# Reading an Interface Residue by Residue: A Small Binder on a LysR-Family Regulator

A cysteine sits on a helix of this target, ringed by leucines. It is small, mildly greasy and easy to overlook, yet a binder that reaches it has also reached the oily heart of the site. What should the binder place there, and around it?

The target is a transcriptional regulator of the LysR family, from Eubacteriales; the sequence shown may be one domain of it.

Target sequence: MNQNLSSYRIFYTVANTGNISKAAKELYISQPAISKSIQKLEESVGCKLFSRSSRGVVLTDEGKLLYEHVSEAFETLTMGEEKLKRSIELGVGHLKIGVSSTLCKYLLLPYLKEFIRQNPHISISISCQSTNDTLKTAGR

The binder is a 70-residue miniprotein.

Starting binder sequence: SPRVKRTYILPFVIRVDDDGYVEIKPYMIIELDVASEEEAERIYQQIKEIVKKGVKNLEKRIREYLKENQ

Predicted structure:
Amino acid sequence: MNQNLSSYRIFYTVANTGNISKAAKELYISQPAISKSIQKLEESVGCKLFSRSSRGVVLTDEGKLLYEHVSEAFETLTMGEEKLKRSIELGVGHLKIGVSSTLCKYLLLPYLKEFIRQNPHISISISCQSTNDTLKTAGR
Amino acid sequence: SPRVKRTYILPFVIRVDDDGYVEIKPYMIIELDVASEEEAERIYQQIKEIVKKGVKNLEKRIREYLKENQ
């Protein structure tokens, strides 16, 4: 990563607001500082991330690609902070699910994101019981 | 307050044909190490509901697959 997180946060905020003035209000920094930060990020990644117009700013195709990954990264960081905060309040919890076949893991997958959102303090592991896995867990 | 450890065995049934002649009877072992009995029970109920929904979704997809390949 060639840039610090604050440069990605400025990029993310400008993308979400579509307006440098509104992003400046949100971040409590000047519009020239935002523009400079975005320019440095574009130089670092080697392409334009925004198109400027009289109506504000919009993401380029390259900007949309970066935005998808930056958005995911900040969601991951926010989830980690919420998980830590709740572990301080409730203690860290553990959930282990042992399934009788690998197919059964896929029953759970569509619902895991929402479960984790509702229970950010719970670490989850899912394992399949096979001959090899059974031998590993049998000494427990 | 001491932590609570609970283990649940959750058997369930997946029906894989329209006539109900073929059943798969898998199970899950659910181990919880949490702050309270109430939290263990709440999480277990969430998992039961997820499994219930997941079974219905899988049965629907299997039936659709069998129709397409008749």
């Amino acid at each position: 990563m060639n840039q610090n997180l604050s440069s990605y946060r400025i990029f993310y905020t400008v993308a979400n607001t579509g307006n440098i003035s509104k992003a400046a209000k949100e971040l409590y920094i000047s519009q020239p500082a935002i523009s400079k930060s975005i320019q440095k990020l574009e130089e670092s990644v080697g392409c334009k991330l925004f198109s400027r117009s009289s109506r504000g700013v919009v993401l380029t195709d390259e900007g949309k690609l970066l935005y998808e990954h930056v958005s995911e990264a900040f969601e991951t960081l926010t989830m980690g902070e919420e998980k830590l905060k709740r572990s301080i309040e409730l203690g860290v919890g553990h959930l282990k699910i042992g399934v009788s076949s690998t197919l059964c893991k896929y029953l759970l997958l569509p619902y895991l994101k929402e479960f984790i959102r509702q229970n950010p303090h719970i670490s989850i592991s899912i394992s399949c019981q096979s001959t090899n896995d059974t031998l590993k867990t049998a000494g427990r | 307050s001491p932590r609570v450890k609970r283990t649940y065995i959750l058997p369930f049934v997946i029906r894989v044909d329209d006539d109900g002649y073929v059943e798969i009877k898998p199970y899950m072992i659910i181990e919880l190490d949490v702050a309270s009995e109430e939290e263990a029970e709440r999480i277990y109920q969430q998992i039961k509901e997820i499994v219930k929904k997941g079974v219905k979704n899988l049965e629907k997809r299997i039936r659709e697959y069998l129709k397409e390949n008749q």

All structures and binding effects described here are computed predictions, not laboratory measurements.

The cysteine is the target's Cys104. Near it on the same face lie the target's Leu107, Leu108, Tyr111 and Phe115. Beside them runs a target strand, His94 to Gly98, which pairs with the binder's second strand. The binder's first helix covers the greasy patch, and its polar residues reach the target's Asn119 and His121. The starting binder is the first current lead, and each trial is compared with the current lead of its moment.

## Glu31 to Met, Leu32 to Asp, Ile43 to Leu

Rate Glu31 to Met, Leu32 to Asp and Ile43 to Leu, made together: helps, hurts, or neutral?

Hurts, by prediction, and the current lead stays. In the lead, Glu31 on the second strand pairs backbone to backbone with the target's Lys96 and lies against it. Next door, Leu32 packs on the target's Leu95, while Ile43 on the first helix meets Phe115 and Ile122. With the mutations, the binder can't be placed reliably. A charged Asp facing greasy Leu95 is a likely problem, but the three changes can't be separated.

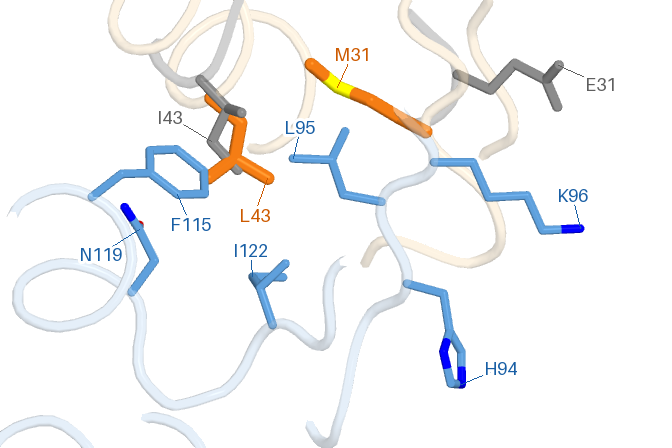
Close-up of Glu31 to Met and Ile43 to Leu, with the old side chains gray, the new ones orange and target residues, including Lys96, Phe115 and Ile122, blue. Throughout, dashed lines are the polar contacts of just the one model drawn; only those that persist from model to model count as bonds in the text.

## Asp33 to Gln

Does Asp33 to Gln leave the target bound more firmly than the current lead does?

No, just as firmly, as far as the prediction can tell; the lead is unchanged. Asp33, near the end of the second strand, pairs backbone to backbone with the target's His94. Gln33 keeps that pairing and also rests its side chain on His94. Since the main link runs through the backbone, the side chain probably matters less here.

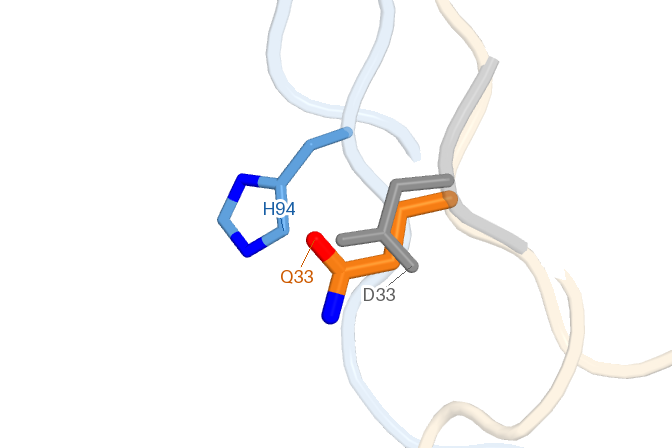
Close-up of Asp33 to Gln beside the target's His94.

## Leu32 to His, Asp33 to Thr, Asn57 to Val

Do Leu32 to His, Asp33 to Thr and Asn57 to Val, together, disrupt the binder's association with the target?

Yes, association is predicted to be disrupted, so the lead stands. Leu32 had packed on the target's Leu95, and Asp33 had paired with His94. Asn57, on the first helix, had only grazed Tyr111. None of the replacements settles into a dependable position. Histidine is more polar than leucine and may suit Leu95 poorly, though the trial doesn't show which mutation does the harm.

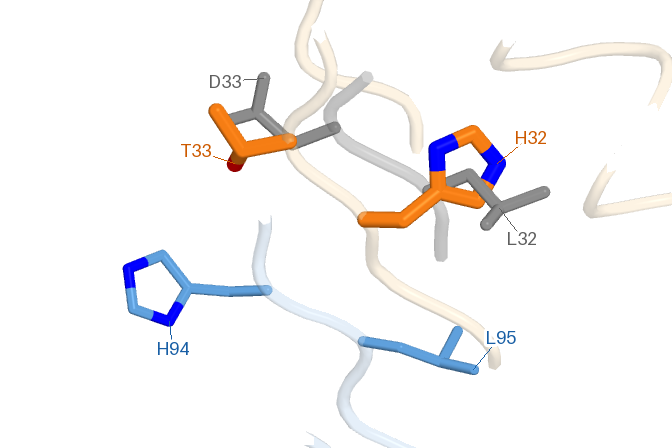
Close-up of Leu32 to His and Asp33 to Thr, with the target's His94 and Leu95.

## Asp33 to Asn

Rate Asp33 to Asn: helps, hurts, or neutral?

Neutral, by prediction, and the lead is kept. Asn33 holds the same backbone pairing with the target's His94 that Asp33 had. Elsewhere, the binder's Arg3 gains a side-chain hydrogen bond to the backbone of the target's Leu90, with no visible benefit overall. Asparagine is close to aspartate in size but uncharged, which suggests that the negative charge isn't needed at this spot.

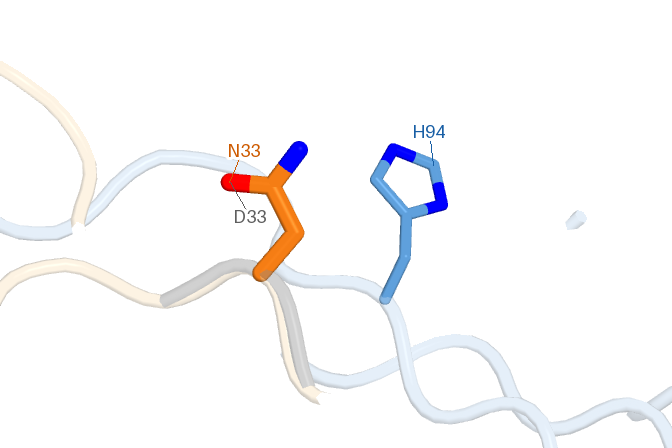
Close-up of Asp33 to Asn beside the target's His94.

## Ala35 to Ser, Glu39 to Leu, Arg42 to Phe

Would Ala35 to Ser, Glu39 to Leu and Arg42 to Phe, as a set, bind the target more firmly than the current lead?

No, less firmly, the prediction says, and the lead remains. Ala35 sits in a loop, just within reach of the target's Leu90. On the first helix, Glu39 hydrogen-bonds to His121 and Arg42 to Asn119. The changed binder has no trustworthy placement. Leucine and phenylalanine have no polar side-chain group to replace those hydrogen bonds, but whether that loss drives the result is unclear.

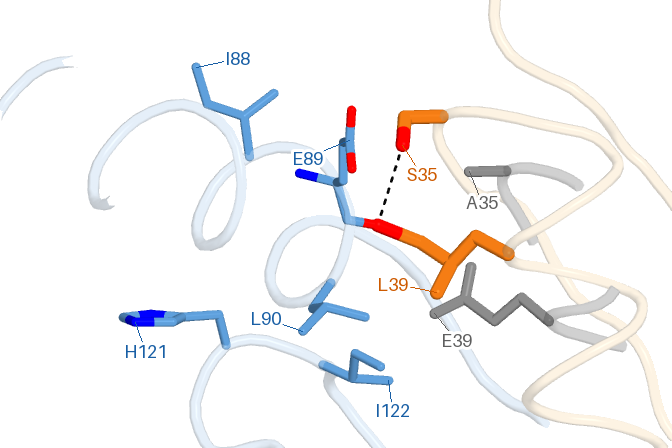
Close-up of Glu39 to Leu and Ala35 to Ser, with target residues including Leu90 and His121.

## Phe12 to Leu, Tyr27 to Gln, Ile43 to Asp

Do Phe12 to Leu, Tyr27 to Gln and Ile43 to Asp disrupt the association when combined?

Yes, they are predicted to disrupt it, and the lead holds. Phe12, on the first strand, packs on the target's Cys104 and Leu107. Tyr27, on the second, pairs with Ser100 through its backbone and also rests on it. Ile43 packs on Phe115 and Ile122. After the change, the prediction no longer settles on a clear arrangement. A charged Asp43 among greasy neighbors is one plausible culprit, not a proven one.

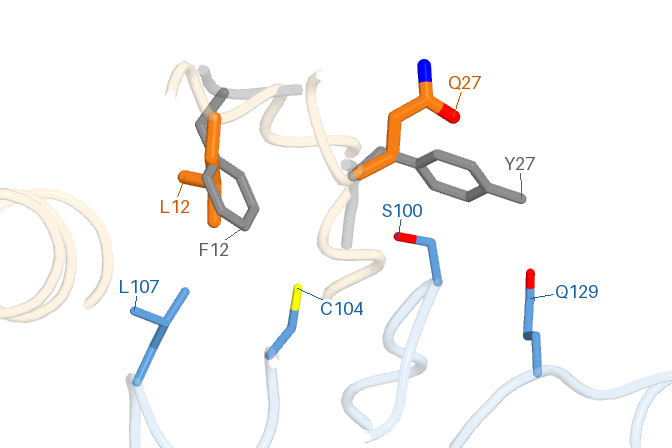
Close-up of Tyr27 to Gln and Phe12 to Leu, the variant laid onto the earlier design's pose, with the target's Ser100, Cys104 and Leu107.

## Leu32 to Arg

Rate Leu32 to Arg, this time alone: helps, hurts, or neutral?

Hurts, and the predicted loss is large; the lead is untouched. Leu32 packs on the target's Leu95, greasy against greasy. Arg32 leaves the binder without a convincing bound position. Because this is a single mutation, the loss belongs to it. The likely reason is that arginine brings a positive charge to a place that suits an oily side chain.

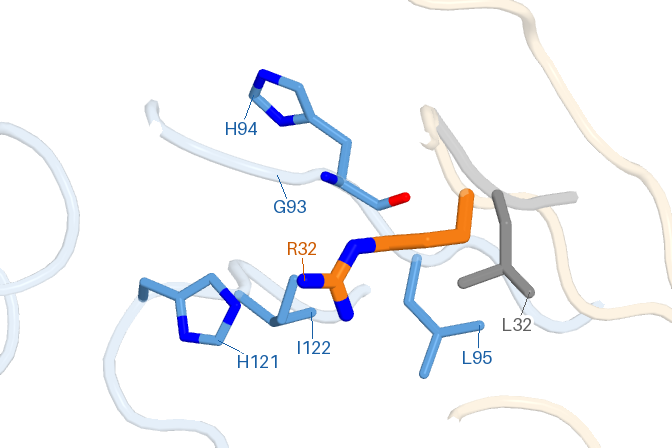
Close-up of Leu32 to Arg, the variant laid onto the earlier design's pose, with target residues including His94 and Leu95.

## Glu31 to Pro, Ala35 to Lys, Ile43 to Met

Do Glu31 to Pro, Ala35 to Lys and Ile43 to Met together hold the target more firmly than the current lead?

No, less firmly, according to the prediction, and the lead carries on. Glu31 had paired with the target's Lys96 along the strand, Ala35 had skimmed Leu90, and Ile43 had packed on Phe115 and Ile122. No reliable contacts can be read for the new residues. Proline fits poorly into paired strands, so it is a reasonable suspect, but its two companions can't be cleared.

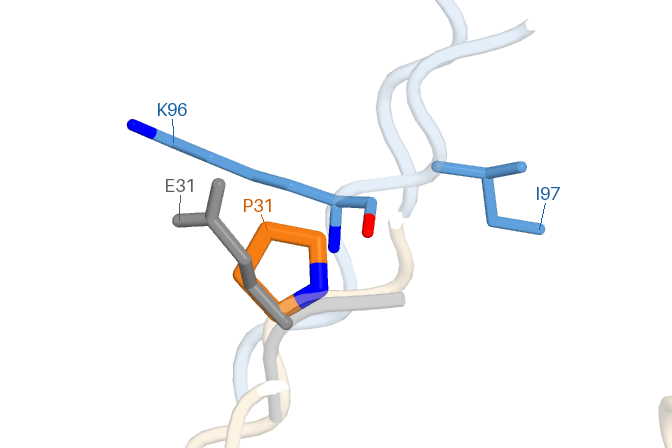
Close-up of Glu31 to Pro, the variant laid onto the earlier design's pose, with the target's Lys96 and Ile97.

## Glu39 to Met, Arg42 to Lys, Ile50 to Val

Do Glu39 to Met, Arg42 to Lys and Ile50 to Val disrupt the binder's association with the target?

No, association is predicted to be essentially unaffected, and the lead stays. Yet much changes. The hydrogen bonds from positions 39 and 42 to the target's His121 and Asn119 disappear. Val50 keeps Tyr111 but gives up Leu108 and Phe115, and the binder's Leu58 loses Leu107. In return, the binder's Ile30 packs on Ile97, Ala35 on Leu90 and Ile47 on Phe115. Perhaps these greasy gains offset the losses.

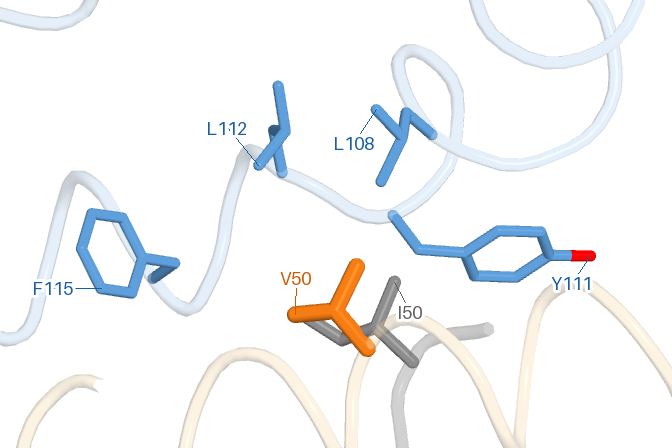
Close-up of Ile50 to Val, with the target's Leu108, Tyr111, Leu112 and Phe115.

## Met28 to Tyr

Rate Met28 to Tyr: helps, hurts, or neutral?

Helps, by prediction, so the Tyr28 binder becomes the current lead. Met28, on the second strand, packs on the target's Ile97, Val99 and Leu108. Tyr28 keeps Val99 and Leu108 and trades Ile97 for Cys104. The binder's Ile30 and Ile47 now reach Ile97, and Ile47 also meets Phe115. Phe12 loses Leu107, and Gln46 loses its hydrogen bond to Gln118. A large aromatic ring probably suits this greasy corner.

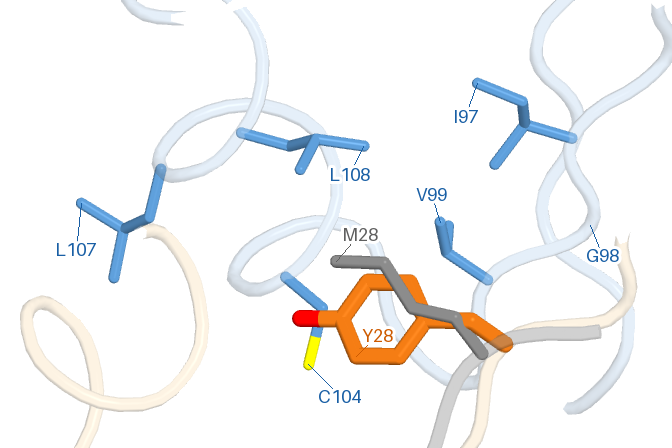
Close-up of Met28 to Tyr, with target residues including Val99, Cys104 and Leu108.

## Leu58 to Tyr

Does Leu58 to Tyr, added to the new lead, make the target bound more firmly?

No, less firmly, the prediction suggests, and the Tyr28 lead is retained. Leu58, on the first helix, packs on the target's Leu103 and Leu107. Tyr58 packs on the same two residues. The contacts therefore don't explain the decline.

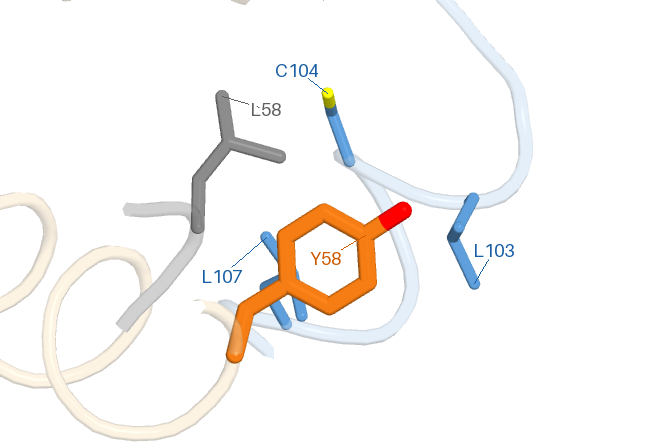
Close-up of Leu58 to Tyr, with the target's Leu103, Cys104 and Leu107.

## Ala35 to Phe, Ile50 to Arg, Lys53 to Ala

Do Ala35 to Phe, Ile50 to Arg and Lys53 to Ala disrupt association?

Yes, and severely, by prediction; the lead doesn't move. In this lead, Ala35 packs on the target's Leu90, and Lys53 on Tyr111. Ile50 sits among Leu108, Tyr111, Leu112 and Phe115. The triple mutant can't be positioned with any assurance. Arg50 would bring charge into that oily cluster, a likely source of trouble, though the other two mutations may contribute.

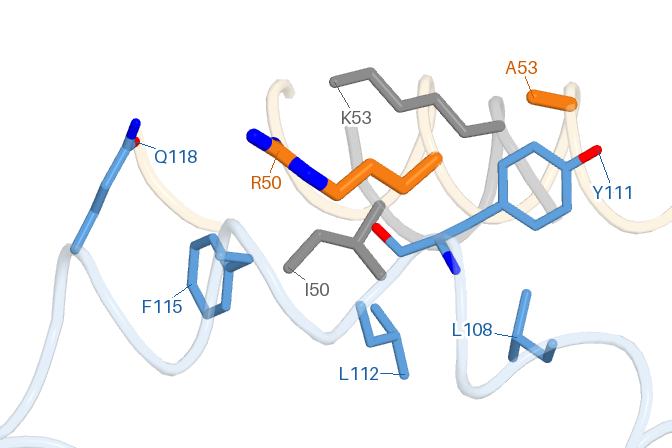
Close-up of Ile50 to Arg and Lys53 to Ala, with target residues including Leu108, Tyr111 and Phe115.

## Tyr21 to Arg, Glu31 to Met, Ile47 to Val

Rate Tyr21 to Arg, Glu31 to Met and Ile47 to Val as a group: helps, hurts, or neutral?

Hurts, the prediction says, and the lead is kept. Position 21, in a loop, has no lasting contact with the target before or after. Met31 keeps the backbone pairing with the target's Lys96 and packs on it too. Val47 still meets Leu95 and Phe115 but loses Ile97, perhaps because valine is smaller than isoleucine. That is a modest change, and the group's decline can't be pinned on it.

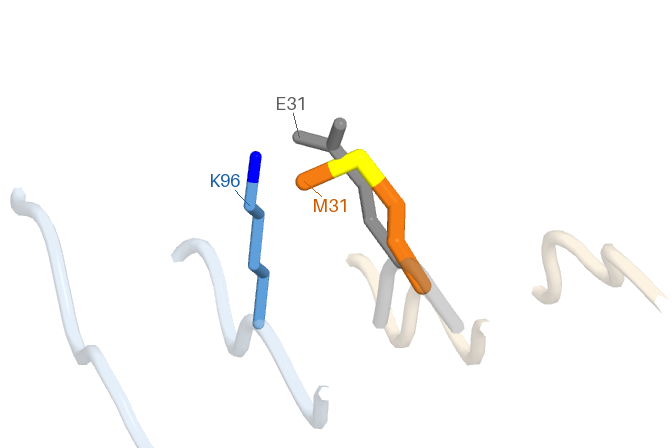
Close-up of Glu31 to Met beside the target's Lys96.

## Tyr28 to Val, Ile29 to Leu, Ile50 to Tyr

Would Tyr28 to Val, Ile29 to Leu and Ile50 to Tyr give a firmer hold than the current lead?

No, a less firm one is predicted, and Tyr28 stays in the lead. Val28 merely grazes the target's Ile97, Gly98 and Val99, giving up Cys104 and Leu108. Leu29 keeps its backbone pairing with Gly98. Tyr50 retains Tyr111 and Phe115 but loses Leu108 and Leu112. The binder's Phe12 regains Cys104 and Leu107, without rescuing the result. Valine is probably too small to replace Tyr28's contacts, but the mutations were tested only together.

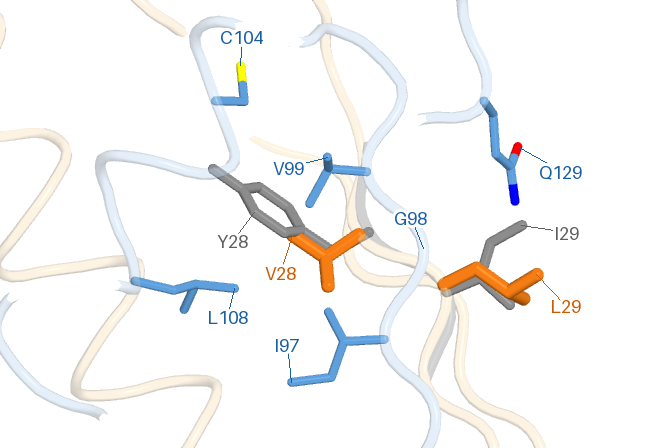
Close-up of Ile29 to Leu and Tyr28 to Val, with target residues including Gly98, Val99, Cys104 and Leu108.

## Gly54 to Met

Does Gly54 to Met, on its own, disrupt the binder's association with the target?

Yes, it is predicted to, so the lead remains. Gly54, on the first helix, comes only marginally close to the target's Leu107, Leu108 and Tyr111. Met54 packs on Leu107 and Tyr111, and the binder's Asn57 gains a hydrogen bond to Tyr111. But Tyr28 loses Cys104, Ile50 loses Leu108 and Leu58 loses Leu103. The added bulk may cost more in neighboring contacts than it earns.

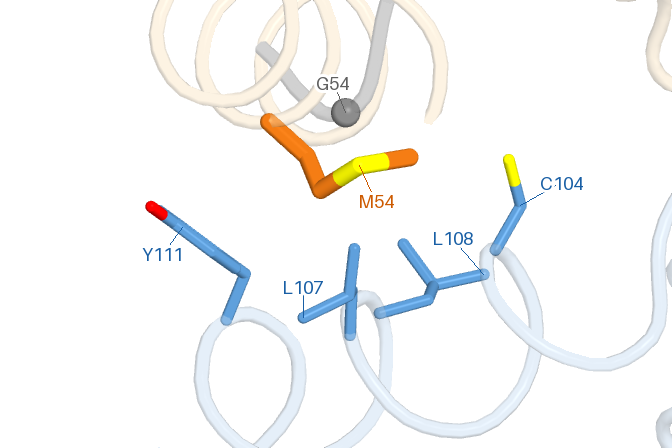
Close-up of Gly54 to Met, with the target's Cys104, Leu107, Leu108 and Tyr111.

## Pro26 to Asn, Gly54 to Met, Leu58 to Tyr

Rate Pro26 to Asn, Gly54 to Met and Leu58 to Tyr, all at once: helps, hurts, or neutral?

Helps, with a large predicted gain, and the triple mutant becomes the current lead. Asn26, on the second strand, hydrogen-bonds to the target's Ser100 and packs on Cys104. Met54 covers Leu107, Leu108 and Tyr111. Tyr58 packs on Leu107 and Tyr111, and its side chain hydrogen-bonds to Leu107's backbone. Tyr28 gains a similar bond to Cys104's backbone, while Tyr27 loses its contacts with Ser100. Met54 and Tyr58 each fared worse alone, so the benefit seems to depend on the combination; Asn26 has no solo test.

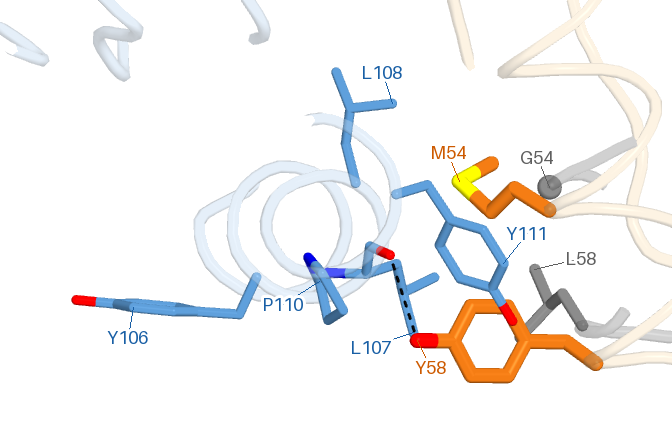
Close-up of Leu58 to Tyr and Gly54 to Met, the old binder laid onto the new pose, with target residues including Leu107, Leu108 and Tyr111.

## Ala35 to Gln

Does Ala35 to Gln improve on the new lead's grip?

No, the grip is predicted to be just as firm, and the lead keeps Ala35. The loop alanine brushes the target's Leu90. Gln35 is longer and brushes Gly91 and Val92 as well, but none of these contacts is substantial. That may be why so little changes.

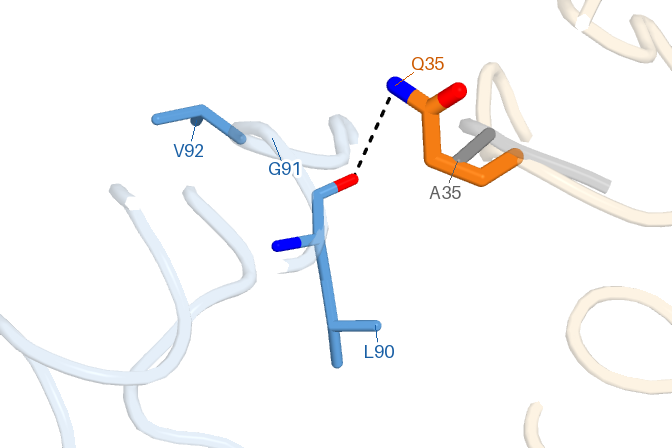
Close-up of Ala35 to Gln, with the target's Leu90, Gly91 and Val92.

## Tyr28 to Phe, Val51 to Tyr, Tyr58 to Ile

Do Tyr28 to Phe, Val51 to Tyr and Tyr58 to Ile disrupt association?

Yes, by a large margin in the prediction, and the lead survives. Phe28 keeps only the target's Val99, losing Ile97, Cys104 and Leu108. Ile58 barely reaches Leu107 and no longer touches Tyr111. Tyr51 finds no stable partner. Neither phenylalanine nor isoleucine has a hydroxyl, so the side-chain hydrogen bonds to the backbones of Cys104 and Leu107 are gone. That loss is a likely contributor, though the three mutations share the blame.

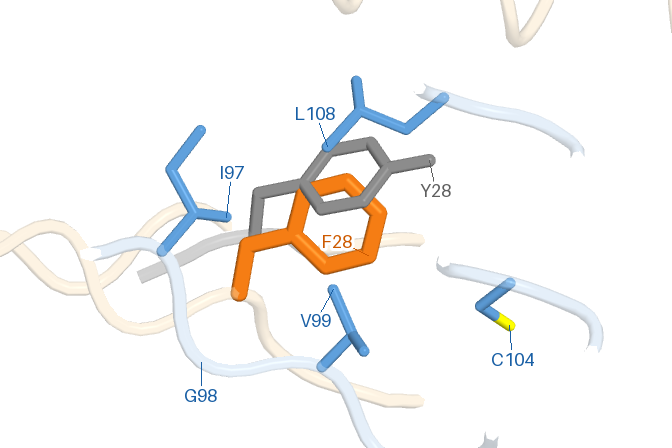
Close-up of Tyr28 to Phe, with target residues including Val99, Cys104 and Leu108.

## What this target wants from a binder

The best design overall is the lead carrying Asn26, Tyr28, Met54 and Tyr58, predicted to bind far better than the starting binder.

Final binder sequence: SPRVKRTYILPFVIRVDDDGYVEIKNYYIIELDVASEEEAERIYQQIKEIVKKMVKNYEKRIREYLKENQ

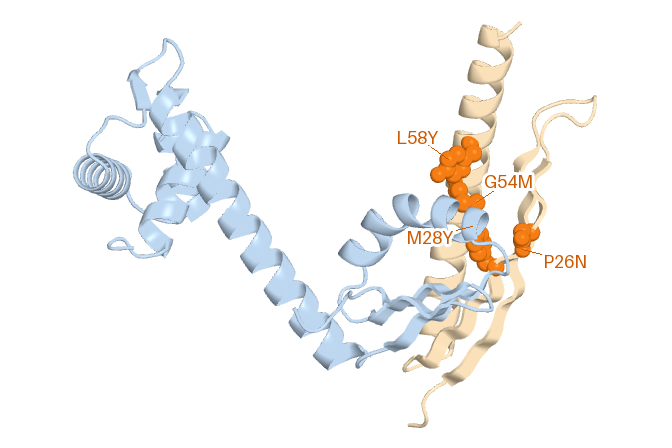
The whole final complex, with the target pale blue, the binder pale orange and the side chains that differ from the start as orange spheres.

The predictions favor a binder strand paired with the target's His94 to Gly98. Within it, position 32 wants a greasy side chain against Leu95: arginine alone is very costly, and aspartate and histidine appear only in losing groups. Position 33 is more forgiving, since glutamine and asparagine both match aspartate. At position 31, proline is best avoided, though it was never tested alone.

Around Cys104, tyrosine at position 28 is favored. It beats methionine directly, while valine and phenylalanine fall short only in mixed company. Asn26, Met54 and Tyr58 are best treated as a set, because neither Met54 nor Tyr58 helped by itself in the earlier lead.

On the helix, positions 43 and 50 face greasy residues, so charge looks unwise there, although that evidence also comes from grouped mutations. Valine at 50 was tolerated in one such group. The hydrogen bonds from Glu39 and Arg42 are reasonable to keep but not clearly essential, since one group lost both without a predicted penalty. Loop position 35 has little influence when alanine becomes glutamine.

In short, the predictions favor oily side chains over the oily patch, tyrosines that can also hydrogen-bond at its edge, and no charge against Leu95.